# Mutations in an antibody Fv modelled against the PpiC domain of SurA

A methionine flanked by acidic residues marks a loop on the PpiC domain of the *Nitrosospira multiformis* chaperone SurA. An antibody Fv was modelled against this loop and the neighboring helix and strands. All structures and binding effects described here came from computational prediction, not from experiment.

Target sequence: SDEYRIAHILIQVSEGADPLKRDAARQRAESALAKLKAGTEFAQVAAEFSDAPDAMEGGLLNWRPAAQLTKKFAEILTPMKPGEITGIIPSPNGFHILKLVE

Starting Fv: VH: EVQLVESGGGLVKPGGSLRLSCAASGFTFSYFWMNWVRQAPGKGLEWVGRIKDKSDGYPTDYAAPVKGRFTISRDDSKNTLYLQMNSLKSEDTAVYYCTTVVTPNSIEDSKDYWGQGTLVTVSS VL: QSVLTQPPSVSGAPGQRVTISCTGSSSNLGVNTEVYWYQQLPGTAPKLIIYGNNIRASGVPDRFSASKSGPSASLAITGLQAEDEADYYCQSVDISRGIQKVFGTGTKVTVL

The two are predicted to dock like this:
């Protein structure tokens, strides 16, 4: 199966959280994306914003697509070149920003 | 299974040098940043420094007390992390750990890994 | 050097609740920094138990919880058990100096 070397930022919000909490998480993800677009290094923004355990380690992961969510992410990643970043990708448990590393 | 094993600790006189190694297995070592953390006997944890992965050209960062004296390097072909310690002082006496976070399949599988530690004693 | 301040020790009887505070400056424990918690059992390496301010790592019992409010963070252990006797460290990143990790001073939890 396909593998993607990526870095990621996760803004976590519980599935079923009330709309106000989910909107606050979206606003935090927008702030992270704004810093990325302003030129802040991805690893720095991950350390500041990401709710993942790898946040202090560059957000790095070796990701393999799963059937349901994987199709959406794979479609987003397929046209990208190394070094490019995504916009905000919503999911039931939060908001994601990805960087294709290789 | 992921393993990290430190070696190279021992007794050294002030002003001396020592090189620590951390052998990694069970994951794709070259993909991930690696850290050194130390703990003086009976004291707390102190971050020593880090080396990033190949995609960024292996940059390093150091805590202030060791900057200029310690050098972190890695050999991805040997799955080994190194800490070269020069101009050692008594306050460098500690157990030294290598550590990282590995995310093998999904974010929920992400876990920190630490070696068992290796003791460096700097004493006359 | 930057450090996060924790009480040196806390204690409780089995079944009780204990809390561990963690305080820092705006550069290492501010609005946009996240707090991590580690447990170190006697004679072992540390283990990450909380990340993202309040998210339990896999395998960590739900009697461990954490929160962050402004420059302060707190770890709580409810239903205290003998195996919880360990040293606990908070940790953050000092983003004013890149991604420099900053550990707390550590707290010994004693089960009476």
């Amino acid at each position: 199966s396909d593998e993607y070397r990526i870095a990621h930022i996760l803004i976590q919000v519980s599935e079923g959280a009330d709309p106000l909490k989910r909107d606050a998480a979206r606003q935090r993800a927008e702030s992270a994306l704004a810093k990325l677009k302003a030129g802040t290094e991805f690893a720095q923004v991950a350390a500041e914003f990401s709710d993942a355990p790898d946040a202090m380690e560059g957000g790095l992961l070796n990701w393999r697509p799963a059937a349901q969510l994987t199709k959406k992410f794979a479609e987003i990643l397929t046209p990208m070149k190394p070094g490019e970043i995504t916009g905000i990708i919503p999911s039931p448990n939060g908001f994601h920003i990805l960087k294709l590393v290789e | 299974e992921v393993q990290l094993v430190e070696s190279g600790g021992g007794l050294v006189k002030p002003g001396g040098s020592l090189r620590l190694s951390c052998a990694a297995s069970g994951f794709t070592f070259s993909y991930f940043w690696m850290n050194w953390v130390r703990q003086a006997p009976g004291k707390g944890l102190e971050w020593v420094g880090r080396i990033k992965d190949k995609s960024d050209g292996y940059p390093t960062d150091y805590a202030a007390p060791v900057k200029g004296r310690f050098t972190i390097s890695r050999d991805d072909s040997k799955n080994t992390l190194y800490l070269q310690m020069n101009s050692l002082k008594s306050e460098d006496t500690a157990v030294y750990y290598c550590t990282t976070v590995v995310t093998p399949n999904s974010i929920e599988d992400s876990k920190d890994y630490w070696g068992q530690g290796t003791l460096v004693t700097v004493s006359s | 050097q930057s450090v996060l301040t924790q009480p040196p020790s806390v204690s409780g009887a089995p079944g009780q609740r204990v809390t561990i505070s963690c305080t820092g400056s705006s550069s290492n424990l501010g609005v946009n920094t996240e707090v991590y918690w580690y447990q170190q059992l006697p004679g072992t390496a540390p283990k990450l138990i909380i990340y993202g301010n309040n998210i339990r790592a896999s395998g960590v019992p739900d009697r461990f919880s954490a929160s962050k409010s402004g420059p302060s963070a707190s770890l709580a252990i409810t239903g205290l058990q003998a195996e919880d006797e360990a040293d606990y460290y908070c940790q953050s990143v000092d983003i004013s100096r890149g991604i420099q990790k900053v550990f707390g001073t550590g707290t010994k939890v004693t089960v009476l």

Binder residues carry the prefix HC (heavy chain) or LC (light chain), and unprefixed residues belong to the target. Numbering is sequential along each chain and follows no antibody scheme. Each mutant was built on the running best, initially the starting Fv, and compared with it.

## 1. LC K101L

LC K101L was strongly disfavored by the calculation. The CDR-L3 lysine had rested against M56 and formed a salt bridge with E57, whereas the mutant could not be placed reliably. Leucine offers a nonpolar surface but no charge, so losing the partner for E57 was a likely cause.

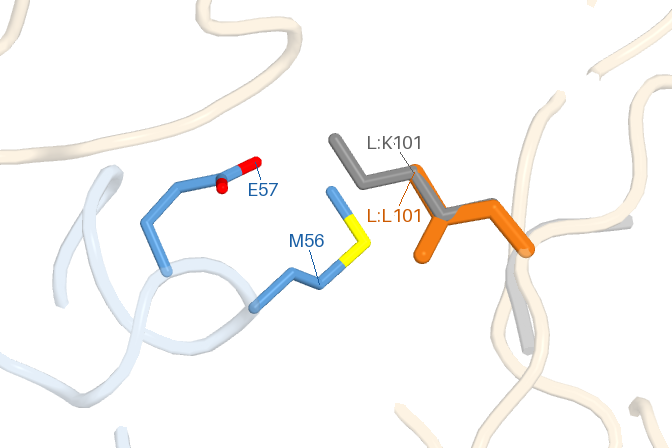
LC K101L overlaid on the earlier pose beside M56 and E57, with the old side chain gray, the new one orange and target residues blue. In every panel, a dashed line is a polar contact in that particular model; the description keeps to bonds found in a majority of the models.

## 2. HC W33N

Predicted affinity decreased sharply with HC W33N. The CDR-H1 tryptophan had covered A43, E57, G58 and L60. The Fv now docked differently, with the asparagine hydrogen bonded to the E15 backbone. A small amide probably could not replace the broad indole face.

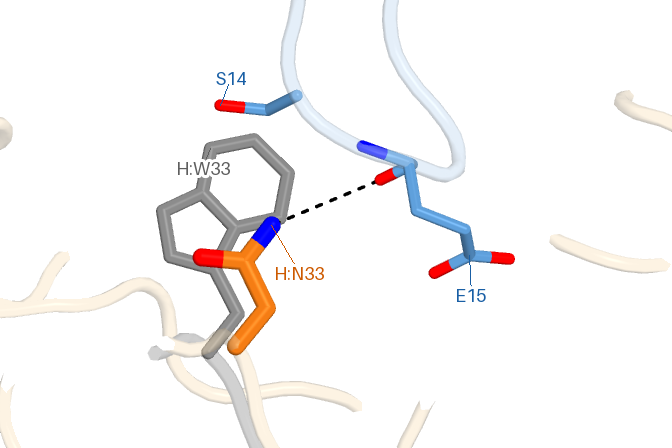
HC W33N near S14 and E15, with the old binder overlaid on the new pose.

## 3. HC N35H

HC N35H was far inferior by the score. The CDR-H1 asparagine had donated a hydrogen bond to E57, and with histidine no dependable pose emerged. Imidazole can also donate such a bond, but its size and geometry may not have suited this spot.

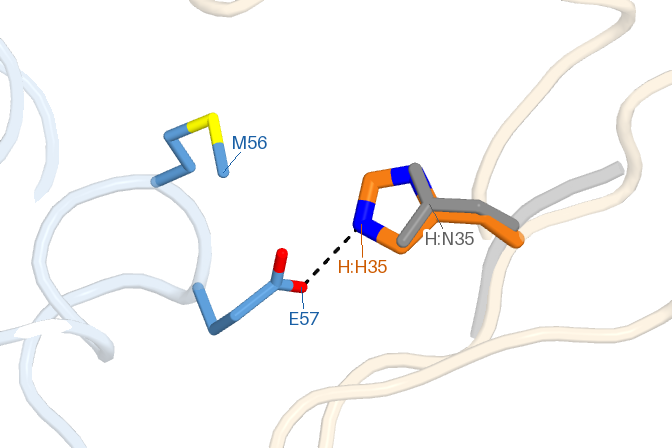
HC N35H with M56 and E57.

## 4. LC I95L

The calculation favored LC I95L, which became the running best. In CDR-L3, isoleucine had packed against E48. Leucine contacted both A47 and E48, and its backbone hydrogen bonded to Q44. Moving the branch away from the backbone plausibly let the loop settle against this helix.

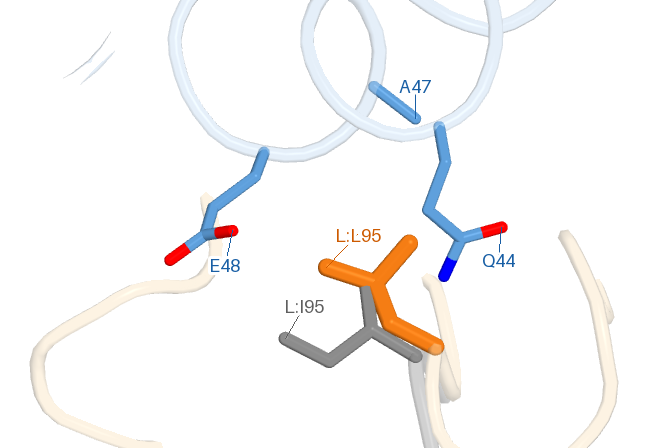
LC I95L with Q44, A47 and E48.

## 5. HC Y31H

HC Y31H left predicted affinity essentially unchanged and was not retained. The CDR-H1 tyrosine had lain against R5 and N62, with a backbone hydrogen bond to R5. Histidine packed on R5 and W63 and bonded to the W63 backbone, while HC T28 and HC F32 picked up N62. The old and new contacts appeared to balance.

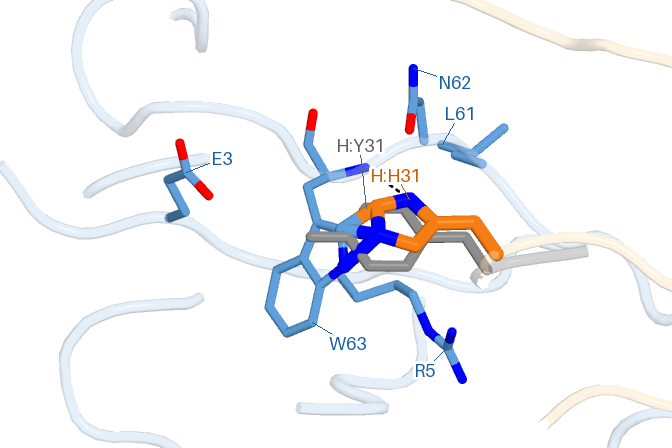
HC Y31H with E3, R5, L61, N62 and W63.

## 6. HC Y31H, HC T103S and HC N105D

Together, HC Y31H, HC T103S and HC N105D scored about level with the running best, which stood. Histidine kept the R5 contacts but not N62. In CDR-H3, serine gave up the threonine's hydrogen bonds to D54 and the N62 backbone and most of its L61 packing; HC 105 stayed peripheral. New contacts may have compensated, as HC S110 bonded to D54, HC I107 reached L61 and HC F32 met N62.

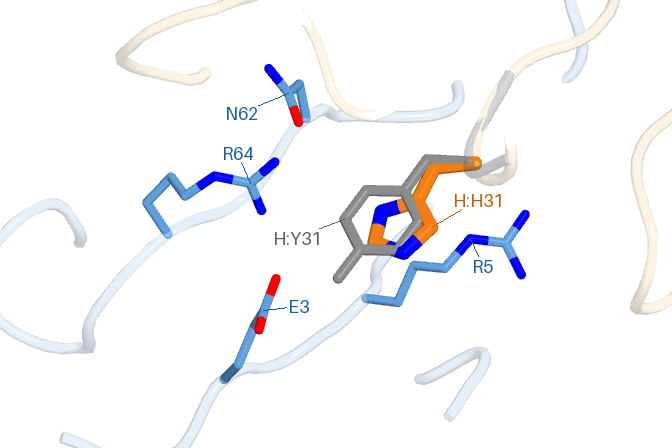
HC Y31H with E3, R5, N62 and R64.

## 7. HC D53V

The calculation was indifferent to HC D53V, and it was set aside. The CDR-H2 aspartate had formed a salt bridge with R5, which valine only grazed. This ion pair apparently contributed little on balance, as is common when charges remain accessible to water.

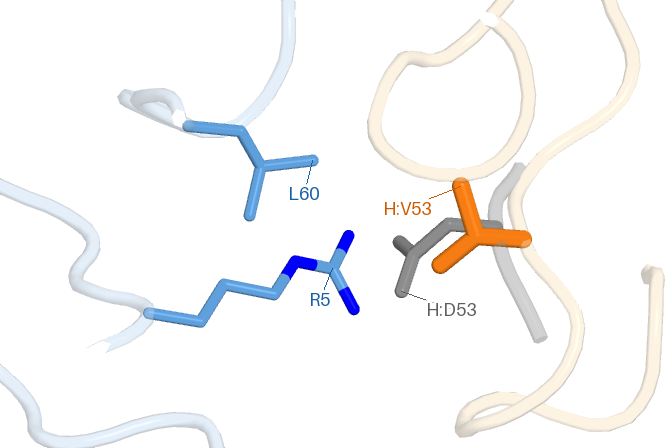
HC D53V with R5 and L60.

## 8. HC F32G, HC N105S and LC L95P

Combining HC F32G, HC N105S and LC L95P produced no appreciable change in predicted affinity, and none was kept. The phenylalanine had packed on L60 and L61, but neither new HC residue held a lasting contact. Proline left the Q44–E48 helix for P19. Because the Fv adopted another pose, the tie did not show that the original contacts were dispensable.

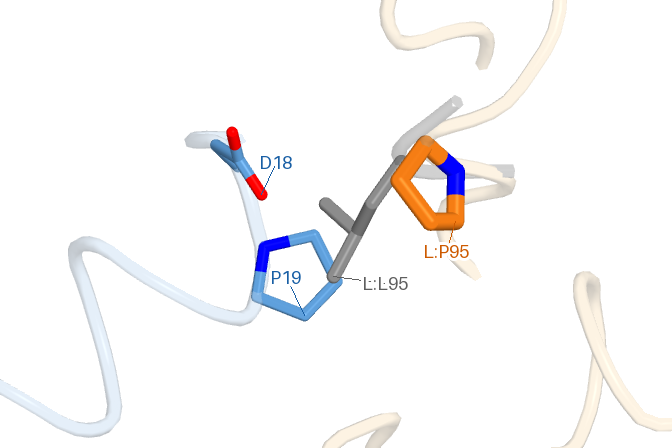
LC L95P near D18 and P19, with the old binder overlaid on the new pose.

## 9. HC N35K, HC D53E and LC Y51W

The mutant carrying HC N35K, HC D53E and LC Y51W was heavily disfavored by the calculation. Lysine replaced the hydrogen bond to E57 with a salt bridge, and glutamate kept the R5 pairing while reaching L60. The framework tryptophan packed on A52 and P53, as tyrosine had, and bonded to the D51 backbone. LC Q91 lost M56, but the contacts did not readily explain so large a decline.

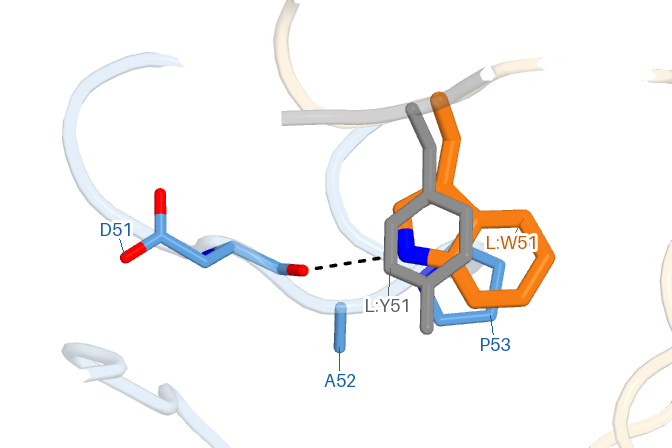
LC Y51W with D51, A52 and P53.

## 10. HC N35T

With HC N35T, predicted affinity decreased steeply. Threonine scarcely reached E57, losing the asparagine's hydrogen bond, and the backbone bond between HC T103 and N62 also disappeared. Alongside the histidine and lysine mutants, this suggested that the position needed asparagine's particular length and shape, beyond polarity alone.

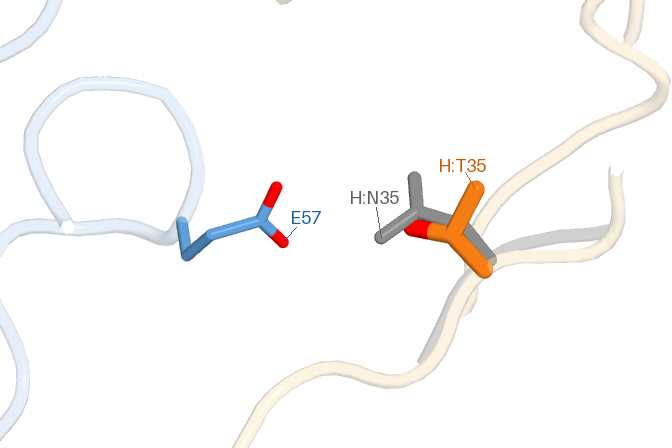
HC N35T with E57.

## 11. HC F32W, HC S55D and LC I99D

HC F32W, HC S55D and LC I99D together were markedly inferior by the score, and no credible complex was obtained. The phenylalanine had contacted L60 and L61, the CDR-H2 serine had been marginal, and the CDR-L3 isoleucine had covered A43, Q44, A47 and M56. A carboxylate on that largely nonpolar patch could have been costly, although no mutation was tested separately.

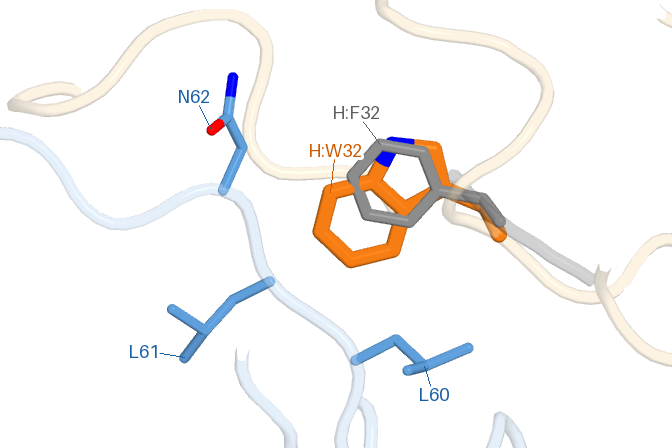
HC F32W overlaid on the earlier pose beside L60, L61 and N62.

## 12. LC V93A

Predicted affinity increased with LC V93A, and it was carried forward. Like valine, the CDR-L3 alanine packed on M56. LC Y36 gained packing and a hydrogen bond at P53, and HC D53 reached L60. Meanwhile LC Q91 lost M56, LC I99 lost A43, and HC T103 lost its N62 backbone bond. The smaller side chain may have allowed a better seating around the methionine.

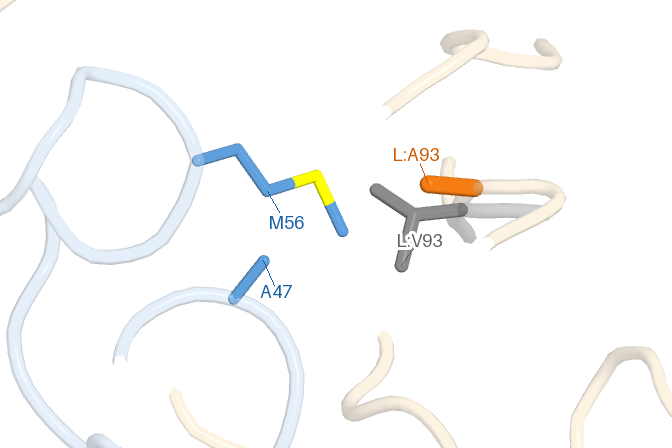
LC V93A with A47 and M56.

## 13. HC Y31P, HC I107L and LC Y36H

The calculation strongly disfavored the combination of HC Y31P, HC I107L and LC Y36H. Proline stayed on R5, with a backbone hydrogen bond, but lacked the tyrosine's N62 contact. The CDR-H3 leucine lost the isoleucine's packing on L61 and F73, and the CDR-L1 histidine kept M56 but released P53. LC K101 also left M56, and LC G98 lost its bond to Q44. These scattered losses could not be assigned to one mutation.

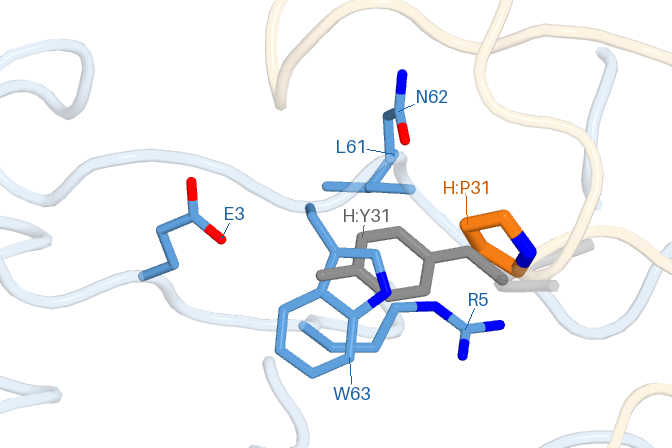
HC Y31P with E3, R5, L61, N62 and W63.

## 14. HC Y31Q

HC Y31Q proved much inferior by the score. Glutamine packed on R5 and bonded to it through the backbone, but no longer touched N62. The pose shifted, separating HC D53 from L60, LC E34 from R28 and LC G98 from Q44. Since histidine had been tolerated, an aromatic ring here may have helped to orient the Fv.

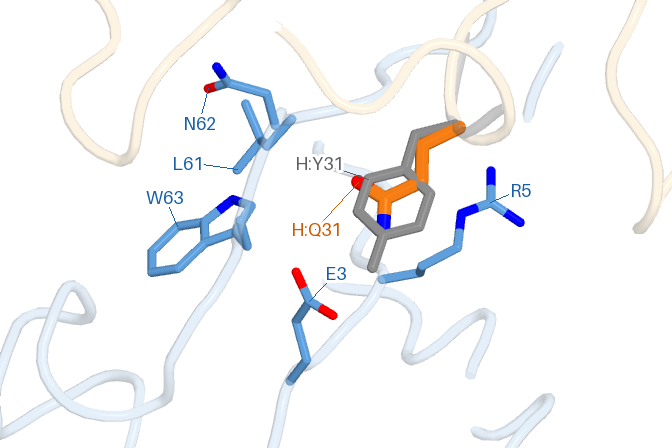
HC Y31Q with E3, R5, L61, N62 and W63.

## 15. HC Y31H, HC F32T and LC E34K

The mutant with HC Y31H, HC F32T and LC E34K was superior by the score and became the running best. Histidine packed on and hydrogen bonded to R5. Threonine surrendered most of the phenylalanine's packing on L60, L61 and N62, but HC T28, HC V102 and HC T103 engaged N62.

In CDR-L1, glutamate had paired with R28 while lying close to the like-charged D51. Lysine instead formed a salt bridge with D51 and packed on F49, although LC Y36 lost its P53 hydrogen bond. Relief of repulsion was a plausible benefit, but the charge reversal was never isolated.

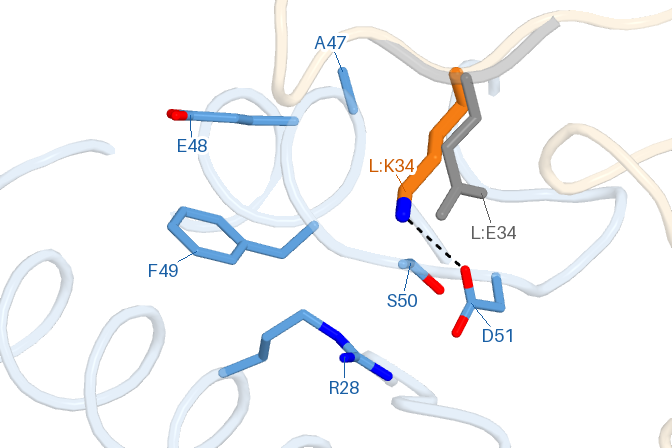
LC E34K with R28, A47, E48, F49, S50 and D51.

## 16. HC F27D, HC W33H and HC S110M

A large decrease in predicted affinity followed HC F27D, HC W33H and HC S110M. Aspartate lost the phenylalanine's faint contact with N62 and R64, while the CDR-H3 methionine extended from P53 to D54 and L61. Histidine retained E57 and L60, bonding to the E57 backbone, but uncovered A43, M56 and G58. HC H31 also moved from R5 to W63. The result was consistent with a need for tryptophan at HC 33, though the other mutations may have contributed.

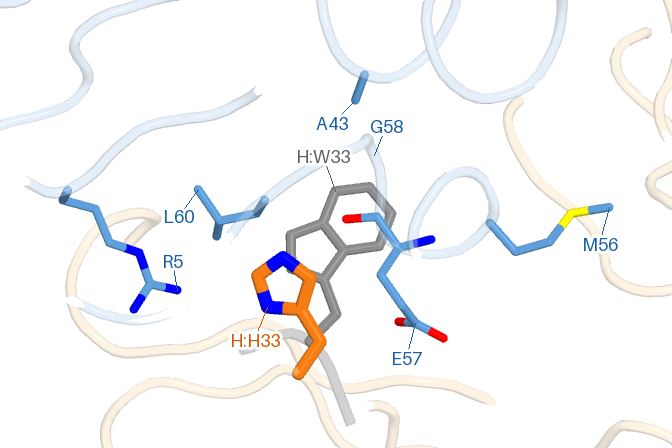
HC W33H with R5, A43, M56, E57, G58 and L60.

## The final design and the preferences of the site

Mutant 15 was the best overall, carrying HC Y31H, HC F32T, LC E34K, LC V93A and LC I95L. It was far superior to the starting Fv by the score, and its interface was predicted with confidence.

Final Fv: VH: EVQLVESGGGLVKPGGSLRLSCAASGFTFSHTWMNWVRQAPGKGLEWVGRIKDKSDGYPTDYAAPVKGRFTISRDDSKNTLYLQMNSLKSEDTAVYYCTTVVTPNSIEDSKDYWGQGTLVTVSS VL: QSVLTQPPSVSGAPGQRVTISCTGSSSNLGVNTKVYWYQQLPGTAPKLIIYGNNIRASGVPDRFSASKSGPSASLAITGLQAEDEADYYCQSADLSRGIQKVFGTGTKVTVL

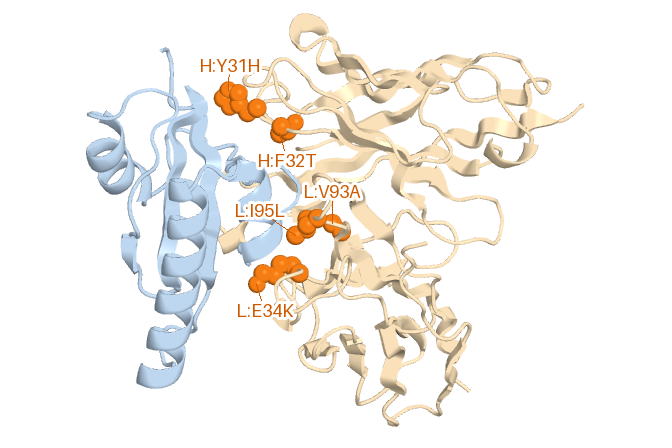
The final complex, with the target pale blue, the binder pale orange and side chains that differ from the start shown as orange spheres.

The predictions favored an interface centered on M56 and E57. Tryptophan at HC 33 lay across this loop, while asparagine at HC 35 and lysine at LC 101 supplied a hydrogen bond and a countercharge to E57. Around M56 and the adjacent helix, they favored nonpolar side chains: a small alanine at LC 93 and leucine at LC 95, alongside the original LC I99.

Toward the edges, the calculation preferred an aromatic tyrosine or histidine at HC 31 against R5, whereas the HC D53 salt bridge was dispensable. Lysine at LC 34, facing D51, and threonine at HC 32 were favored as part of a combination. The predictions argued against shrinking HC W33, replacing HC N35, removing the charge of LC K101 or placing glutamine at HC 31, and less certainly against an acid at LC 99.